Two exposed strand edges and a greasy surface between them: that is the chemical problem posed by this site on a YiiD C-terminal domain-containing protein from Sulfuricurvum. Backbone edges need hydrogen bonds, while nonpolar side chains need shelter from water.

Target: MQRLFPDLVGKVIPVLRDSQIKFKKPTTDTIHAIATISDEETETFKTGLDKKGRAMIGVDVELRDESEVVVCIGRFTWFVQVLNV

Starting minibinder: QRPKRLEETFDLKKLDVEEFARIIKGQGTRISIEFDEPEPPPPGFSKSRVLQLAVALVINRKSLFKLLFKIFNQ

A model of the two together, with the target as the first chain:
Amino acid sequence: MQRLFPDLVGKVIPVLRDSQIKFKKPTTDTIHAIATISDEETETFKTGLDKKGRAMIGVDVELRDESEVVVCIGRFTWFVQVLNV
Amino acid sequence: QRPKRLEETFDLKKLDVEEFARIIKGQGTRISIEFDEPEPPPPGFSKSRVLQLAVALVINRKSLFKLLFKIFNQ
């Protein structure tokens, strides 16, 4: 991940605390993946980072095949700490 | 502010499943898994689950880091 966002190296420590995943249908084809972070959780997350230098946030994932069938759903919960706080 | 949404397409035939399996094993994260399908899985199902998990891990991490980038570079 640091390869995509080098400006974050040395600024934050993200830890994936929990991964919940449900496999609904096997696939070997193209997958359309969607990751979403809610606005409400984003505001709580920003506040925690600002006031305490650390916060939790969840990322919701949905994978669909080319027929729009949901093949997998997941929720990933991150703990993020700001360095030098 | 709009929802932080990232959408990406993955071609599972081009993914190296063994490389992603090593990445998953190297993570210090706890993974809770549920299945809708009956057990035991059909042949090839284990590859599909590994690849789906790999895709889910890639996109969720990318989504988080895009959010962090926006927060720390605004």
């Amino acid at each position: 991940m640091q390869r995509l966002f080098p400006d974050l190296v040395g600024k934050v420590i993200p830890v994936l605390r929990d991964s919940q995943i449900k496999f609904k249908k096997p696939t070997t084809d193209t997958i359309h993946a969607i990751a979403t972070i809610s606005d409400e959780e984003t505001e709580t997350f920003k506040t925690g980072l600002d006031k305490k230098g650390r916060a939790m946030i969840g990322v919701d994932v949905e994978l669909r095949d080319e027929s729009e069938v949901v093949v997998c759903i997941g929720r990933f919960t991150w703990f993020v700490q700001v360095l030098n706080v | 502010q709009r929802p932080k949404r990232l959408e990406e397409t993955f071609d599972l035939k081009k993914l190296d499943v063994e490389e992603f399996a090593r990445i998953i094993k190297g993570q210090g994260t706890r993974i809770s898994i549920e299945f809708d399908e009956p057990e035991p899985p059909p042949p090839g199902f284990s590859k599909s689950r590994v690849l789906q998990l790999a895709v889910a891990l890639v996109i969720n991490r990318k989504s988080l880091f895009k959010l962090l980038f926006k927060i720390f570079n605004q």

The 74-residue binder pairs a strand with each edge and lays its second helix between them. All structures and outcomes here are predictions, with no binding measured. Each mutant is made from the best design so far, the template. Edits are to the binder, and three-letter residues are the target's unless marked otherwise.

## Mutant 1

Q: Helix asparagine 60 touches target Val59 and Phe76 and hydrogen-bonds to Trp78. What comes of asparagine 60 to lysine, plus arginine 2 to histidine, lysine 4 to isoleucine and leucine 6 to glutamine?

A: The score barely moves. The lysine loses the hydrogen bond but lies against Leu16 and Trp78, perhaps an even trade.

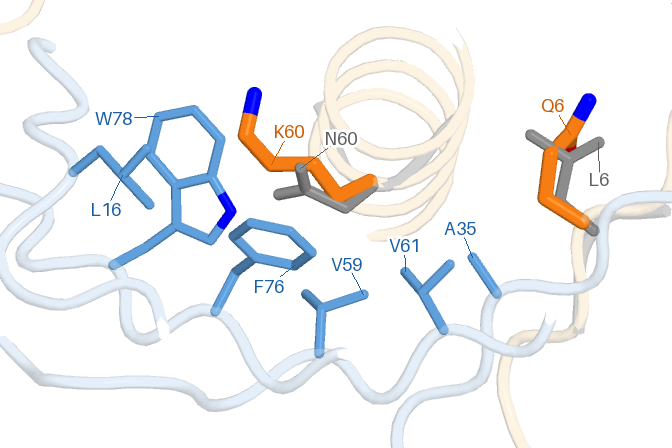
Asparagine 60 to lysine and leucine 6 to glutamine near Trp78 and Ala35, with old side chains gray, new ones orange and target residues blue. The close-ups each come from a single predicted structure, whose polar contacts are dashed; the description keeps to bonds found in a majority of the models.

## Mutant 2

Q: Helix glutamine 52 sits among target Phe23, Thr27, Leu63 and Cys72, bonding to the Lys25 backbone; strand isoleucine 31 touches Ser19. What about glutamine 52 to arginine with isoleucine 31 to valine?

A: This is expected to be a much weaker binder. Valine retains Ser19, but arginine finds no stable partner. The vacated pocket may be responsible, though neither edit is isolated.

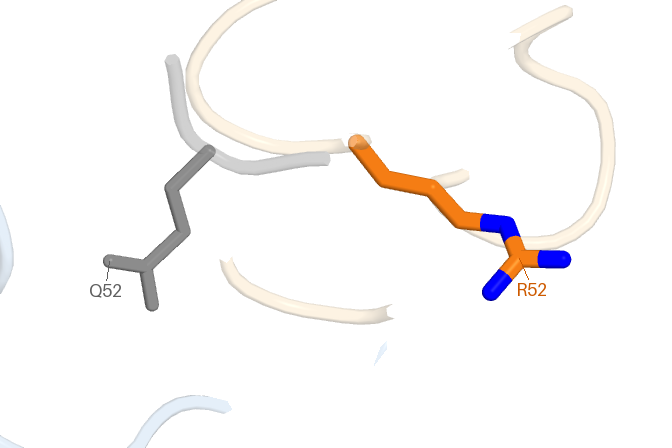
Glutamine 52 to arginine, with the old binder overlaid on the new pose.

## Mutant 3

Q: Mid-helix, isoleucine 59 covers target Ala33 through Ala35 and Val61. How do isoleucine 59 to valine and asparagine 60 to serine fare?

A: They roughly tie with the template. Valine gives up Ile34, while serine preserves the Trp78 hydrogen bond, so shorter side chains seem sufficient.

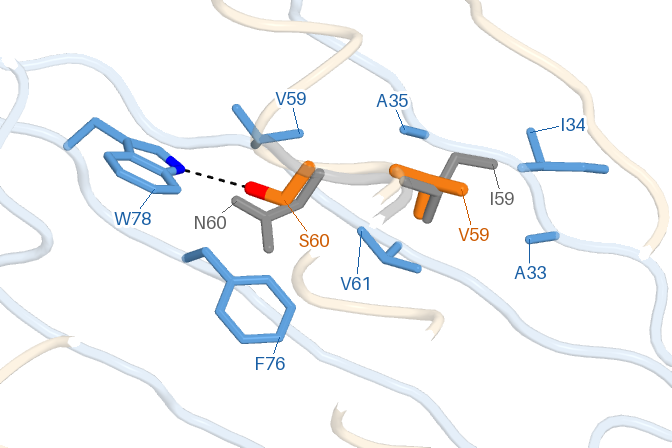
Asparagine 60 to serine and isoleucine 59 to valine, near Ala33, Val61 and Trp78.

## Mutant 4

Q: Strand arginine 5 meets target Ile34, and helix phenylalanine 69 meets Phe5. What follows arginine 5 to glutamine, leucine 6 to tyrosine, aspartate 11 to serine and phenylalanine 69 to tyrosine?

A: Predicted binding is similar. Glutamine only grazes Ile34, but strand pairing persists and a ring still meets Phe5.

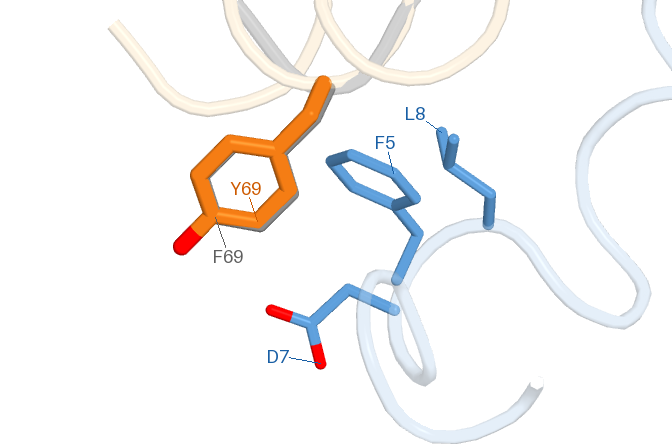
Phenylalanine 69 to tyrosine beside Phe5, Asp7 and Leu8.

## Mutant 5

Q: Loop leucine 12 rests on target Thr27 through Asp29 and Ile31. What happens with leucine 12 to lysine, glutamate 37 to aspartate, arginine 49 to asparagine and phenylalanine 65 to tyrosine?

A: Little changes by the score. Lysine sheds most of that packing but gains a backbone hydrogen bond to Asp29, which may compensate.

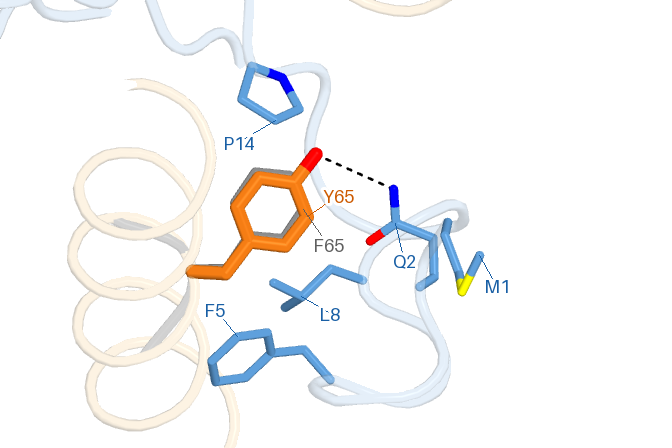
Phenylalanine 65 to tyrosine near Phe5 and Pro14.

## Mutant 6

Q: Binder positions 33, 49 and 53 surround target Phe23, while 66 touches Phe5. What of isoleucine 33 to leucine, arginine 49 to tryptophan, leucine 53 to isoleucine and lysine 66 to leucine?

A: The mutant is neither superior nor inferior by the score. Tryptophan reaches Lys25 and Pro26 as binder Phe45 leaves Pro26, possibly cancelling the gain.

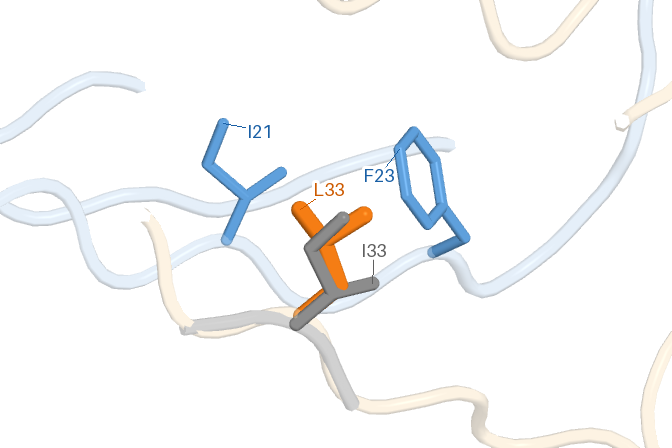
Isoleucine 33 to leucine beside Ile21 and Phe23.

## Mutant 7

Q: Helix lysine 66 leans on target Phe5. Does lysine 66 to glutamate matter, alongside arginine 2 to leucine, leucine 12 to lysine and glutamate 37 to aspartate?

A: Expected binding holds steady. Glutamate still touches Phe5, suggesting that this contact does not depend on charge.

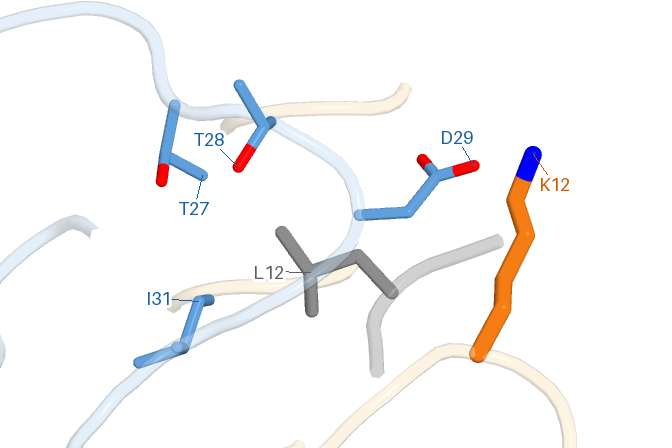
Leucine 12 to lysine near Thr27, Asp29 and Ile31.

## Mutant 8

Q: Strand glutamate 7 lies against target Ile34. What does glutamate 7 to valine do?

A: It scores about the same. Valine generally suits strands, but here it simply repeats the Ile34 contact.

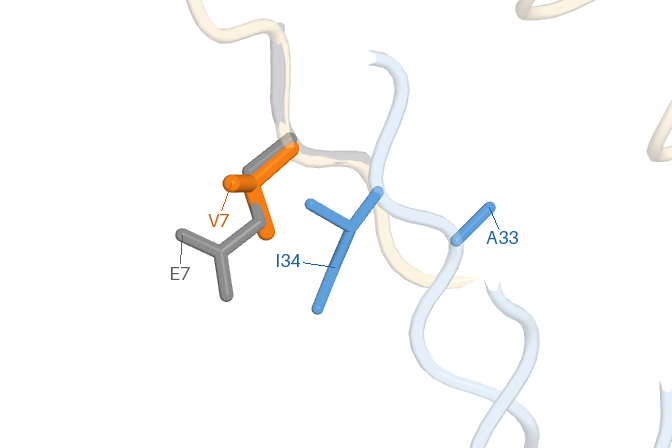
Glutamate 7 to valine beside Ala33 and Ile34.

## Mutant 9

Q: At the helix's end, phenylalanine 72 covers target Leu8 and Val12. How does phenylalanine 72 to arginine compare?

A: It is level by the score. Arginine only brushes Leu4 and Val9, so the lost packing probably contributes little.

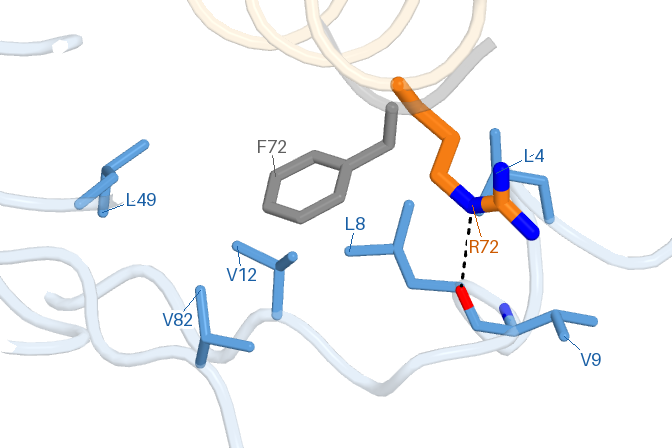
Phenylalanine 72 to arginine near Leu4, Leu8, Val9 and Val12.

## Mutant 10

Q: The binder's tip grazes target Asp39, and arginine 49 touches Phe23. What results from glutamine 1 to serine, proline 3 to tyrosine, arginine 49 to glutamine and lysine 66 to glutamate?

A: The mutant is far inferior by the score. It cannot be placed reliably on the target, so contacts offer no explanation.

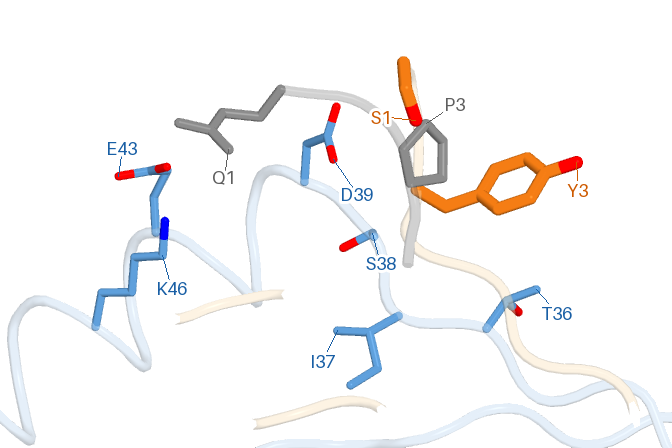
Proline 3 to tyrosine and glutamine 1 to serine near Ile37 and Asp39.

## Mutant 11

Q: Helix alanine 56 touches target Phe76. What about alanine 56 to leucine, with leucine 6 to glutamate, glutamate 7 to lysine and phenylalanine 69 to glutamate?

A: No real change is predicted. The new leucine also reaches Ile21, Val61, Leu63 and Cys72, but glutamate 69 sits near Asp7, and repulsion may offset that packing.

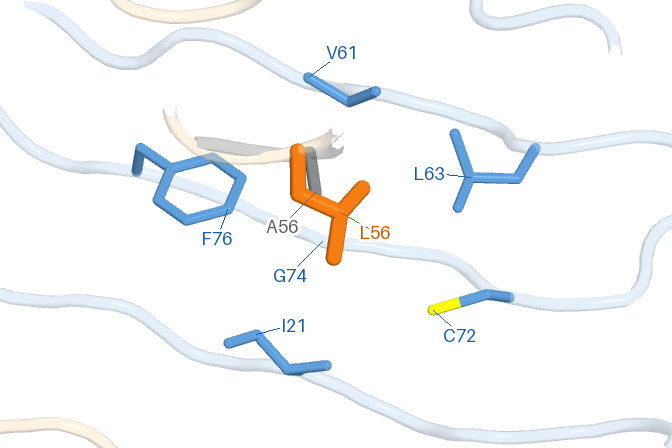
Alanine 56 to leucine among Ile21, Val61, Leu63 and Phe76.

## Mutant 12

Q: Helix isoleucine 71 meets target Phe45 and Lys46. Does isoleucine 71 to leucine change anything?

A: Hardly, by the score. Both partners remain, as seems natural for an equally sized nonpolar side chain.

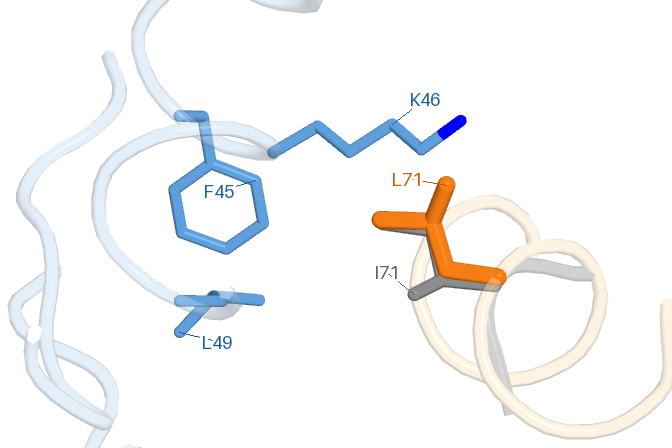
Isoleucine 71 to leucine beside Phe45 and Lys46.

## Mutant 13

Q: Lysine 4 pairs with target Ile37 through its backbone, and arginine 49 rests on Phe23. How do lysine 4 to isoleucine, arginine 49 to glutamine, asparagine 60 to serine and isoleucine 71 to leucine combine?

A: The result is expected to be a stronger binder and becomes the template. Isoleucine adds packing against Ile37, serine keeps the Trp78 bond, and binder Leu53 reaches Phe76. Each edit has appeared before without a gain, so the combination may be what counts.

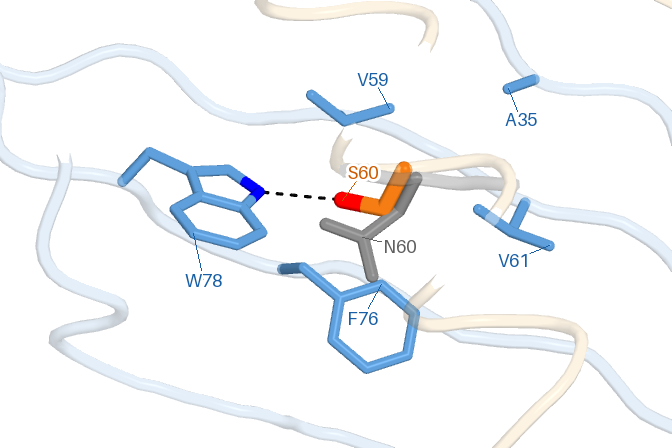
Asparagine 60 to serine near Val59, Phe76 and Trp78.

## Mutant 14

Q: Strand phenylalanines 10 and 35 cover target Ala33 and Phe23; helix leucine 67 touches Ile37, Thr42 and Phe45. What follows proline 3 to serine, phenylalanine 10 to histidine, phenylalanine 35 to histidine and leucine 67 to arginine?

A: A weaker binder is expected. Arginine forms a salt bridge with Asp39 but leaves Ile37 and Phe45, and both histidines lose packing. The new polar bonds apparently cannot repay the lost burial.

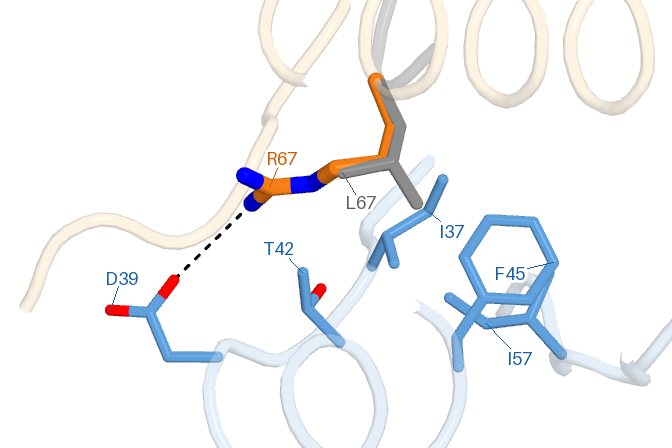
Leucine 67 to arginine near Ile37, Asp39, Thr42 and Phe45.

## Mutant 15

Q: Helix leucines 64 and 68 together cover target Trp78, Val80 and Phe45. What comes of leucine 6 to isoleucine, glutamine 52 to methionine, leucine 64 to alanine and leucine 68 to aspartate?

A: By the score, this is greatly inferior. Methionine occupies the pocket without bonding to Lys25, and positions 64 and 68 both lose Val80. Putting aspartate on a greasy patch is probably costly too, though the causes cannot be separated.

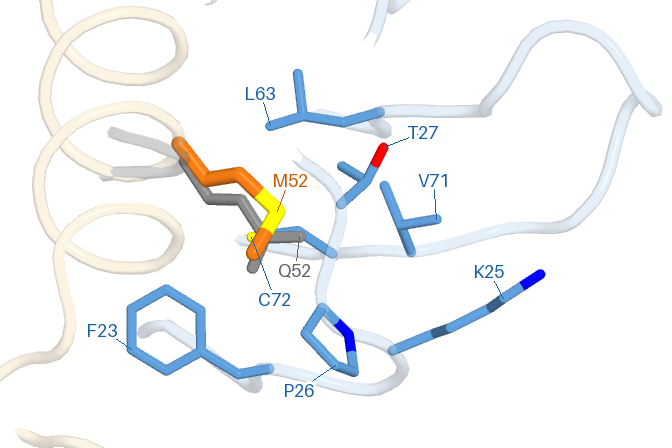
Glutamine 52 to methionine among Phe23, Lys25, Leu63 and Val71.

## Mutant 16

Q: Glutamine 52 still bonds to the target's Lys25 backbone, while helix valine 58 has no lasting partner. How do glutamine 52 to arginine and valine 58 to isoleucine fare?

A: The pair is superior by the score, and both enter the template. Arginine now fills the pocket and bonds to the Lys25 and Val71 backbones, a plausible source of the gain; isoleucine merely skims Met1. The same arginine finds no hold in mutant 2, so its value seems to depend on the surrounding sequence.

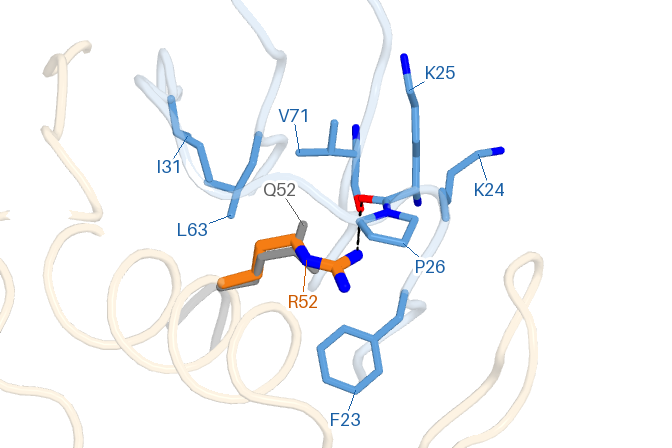
Glutamine 52 to arginine among Phe23, Lys25, Leu63 and Val71.

## Mutant 17

Q: Alanine 56 and serine 60 both face target Phe76. What happens with alanine 56 to serine and serine 60 to arginine?

A: Far weaker binding is predicted, with no trustworthy placement. Since leucine and lysine fit these respective positions earlier, bulk alone is an unlikely cause; burying a hydroxyl and arginine's charged head together may be the trouble.

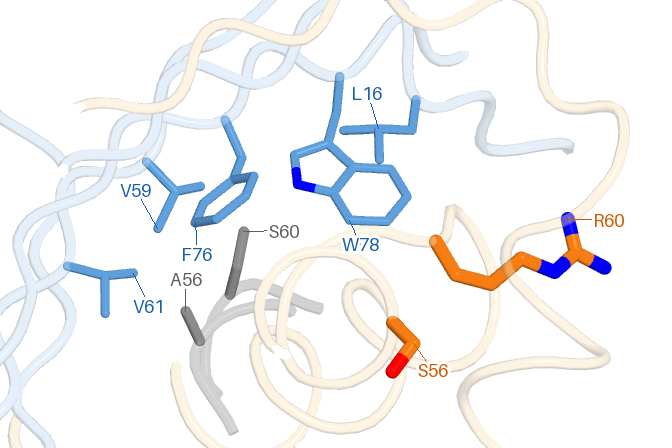
Serine 60 to arginine and alanine 56 to serine, overlaid on the template's pose near Phe76 and Trp78.

## Mutant 18

Q: Loop threonine 29 touches target Leu16 and Asp18 and bonds to the Leu16 backbone. What does threonine 29 to glycine do?

A: It is expected to make a stronger binder, and is carried forward. Glycine scarcely reaches Leu16 and Arg17, so its contacts do not explain this. Its flexibility might ease the turn into the second strand.

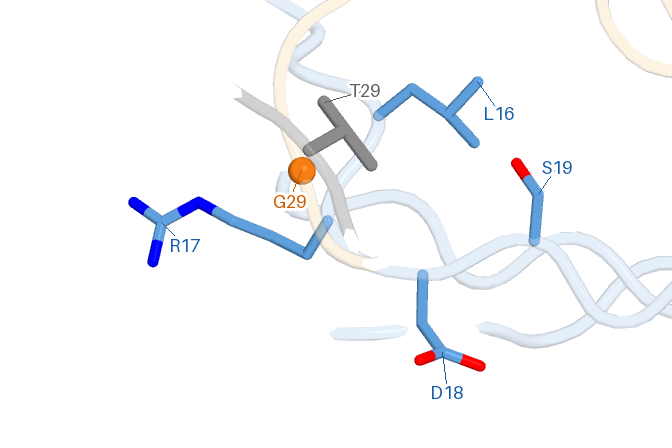
Threonine 29 to glycine near Leu16, Arg17 and Asp18.

## Mutant 19

Q: Loop glutamine 27 touches target Leu16, and strand isoleucine 33 touches Phe23. What about glutamine 27 to alanine with isoleucine 33 to phenylalanine?

A: This mutant is inferior by the score. The ring adds Ile21, but alanine nearly lets go of Leu16. That loss, or crowding by the ring, could be responsible.

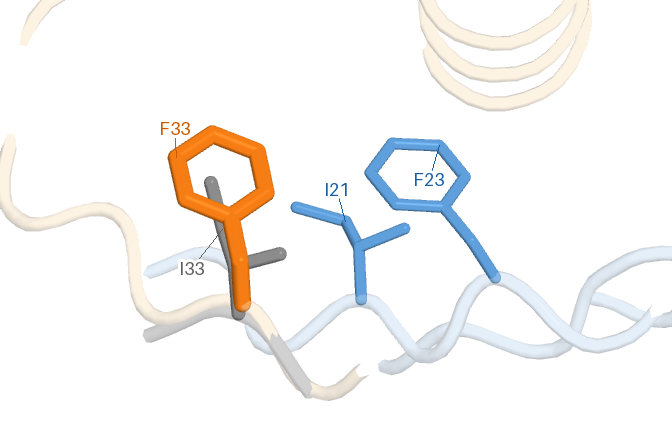
Isoleucine 33 to phenylalanine beside Ile21 and Phe23.

## What this target wants

Mutant 18 is the best design, far superior to the start by the score. It carries lysine 4 to isoleucine, threonine 29 to glycine, arginine 49 to glutamine, glutamine 52 to arginine, valine 58 to isoleucine, asparagine 60 to serine and isoleucine 71 to leucine.

Final sequence: QRPIRLEETFDLKKLDVEEFARIIKGQGGRISIEFDEPEPPPPGFSKSQVLRLAVALIISRKSLFKLLFKLFNQ

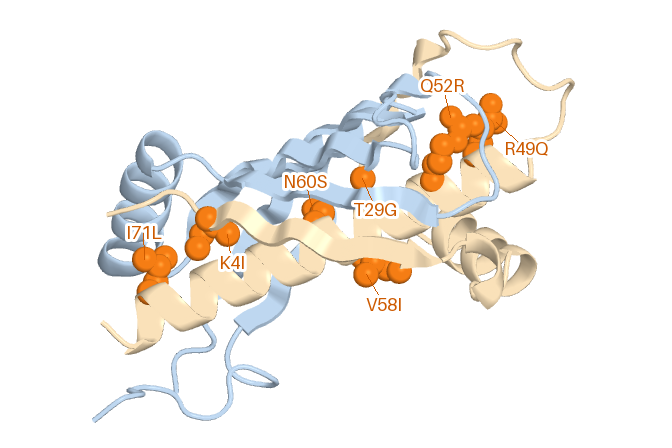
The final complex, with the target pale blue, the binder pale orange and changed side chains as orange spheres.

The predictions favor backbone pairing along both target edges, Ile31 to Ile37 and Arg17 to Phe23, with glycine at binder position 29 leading into the second strand. They favor keeping phenylalanines at binder positions 10 and 35 and leucines at 64, 67 and 68, although that evidence comes from combined edits. Position 56 suits a nonpolar side chain, and 60 a small hydrogen-bonding partner for target Trp78. Position 52 does best when it both packs and bonds to target backbone, as arginine does in the final sequence.

Binder positions 6, 7, 69 and 72 appear forgiving. What the predictions discourage is trading the central nonpolar contacts for polar or charged groups, even when a salt bridge is on offer.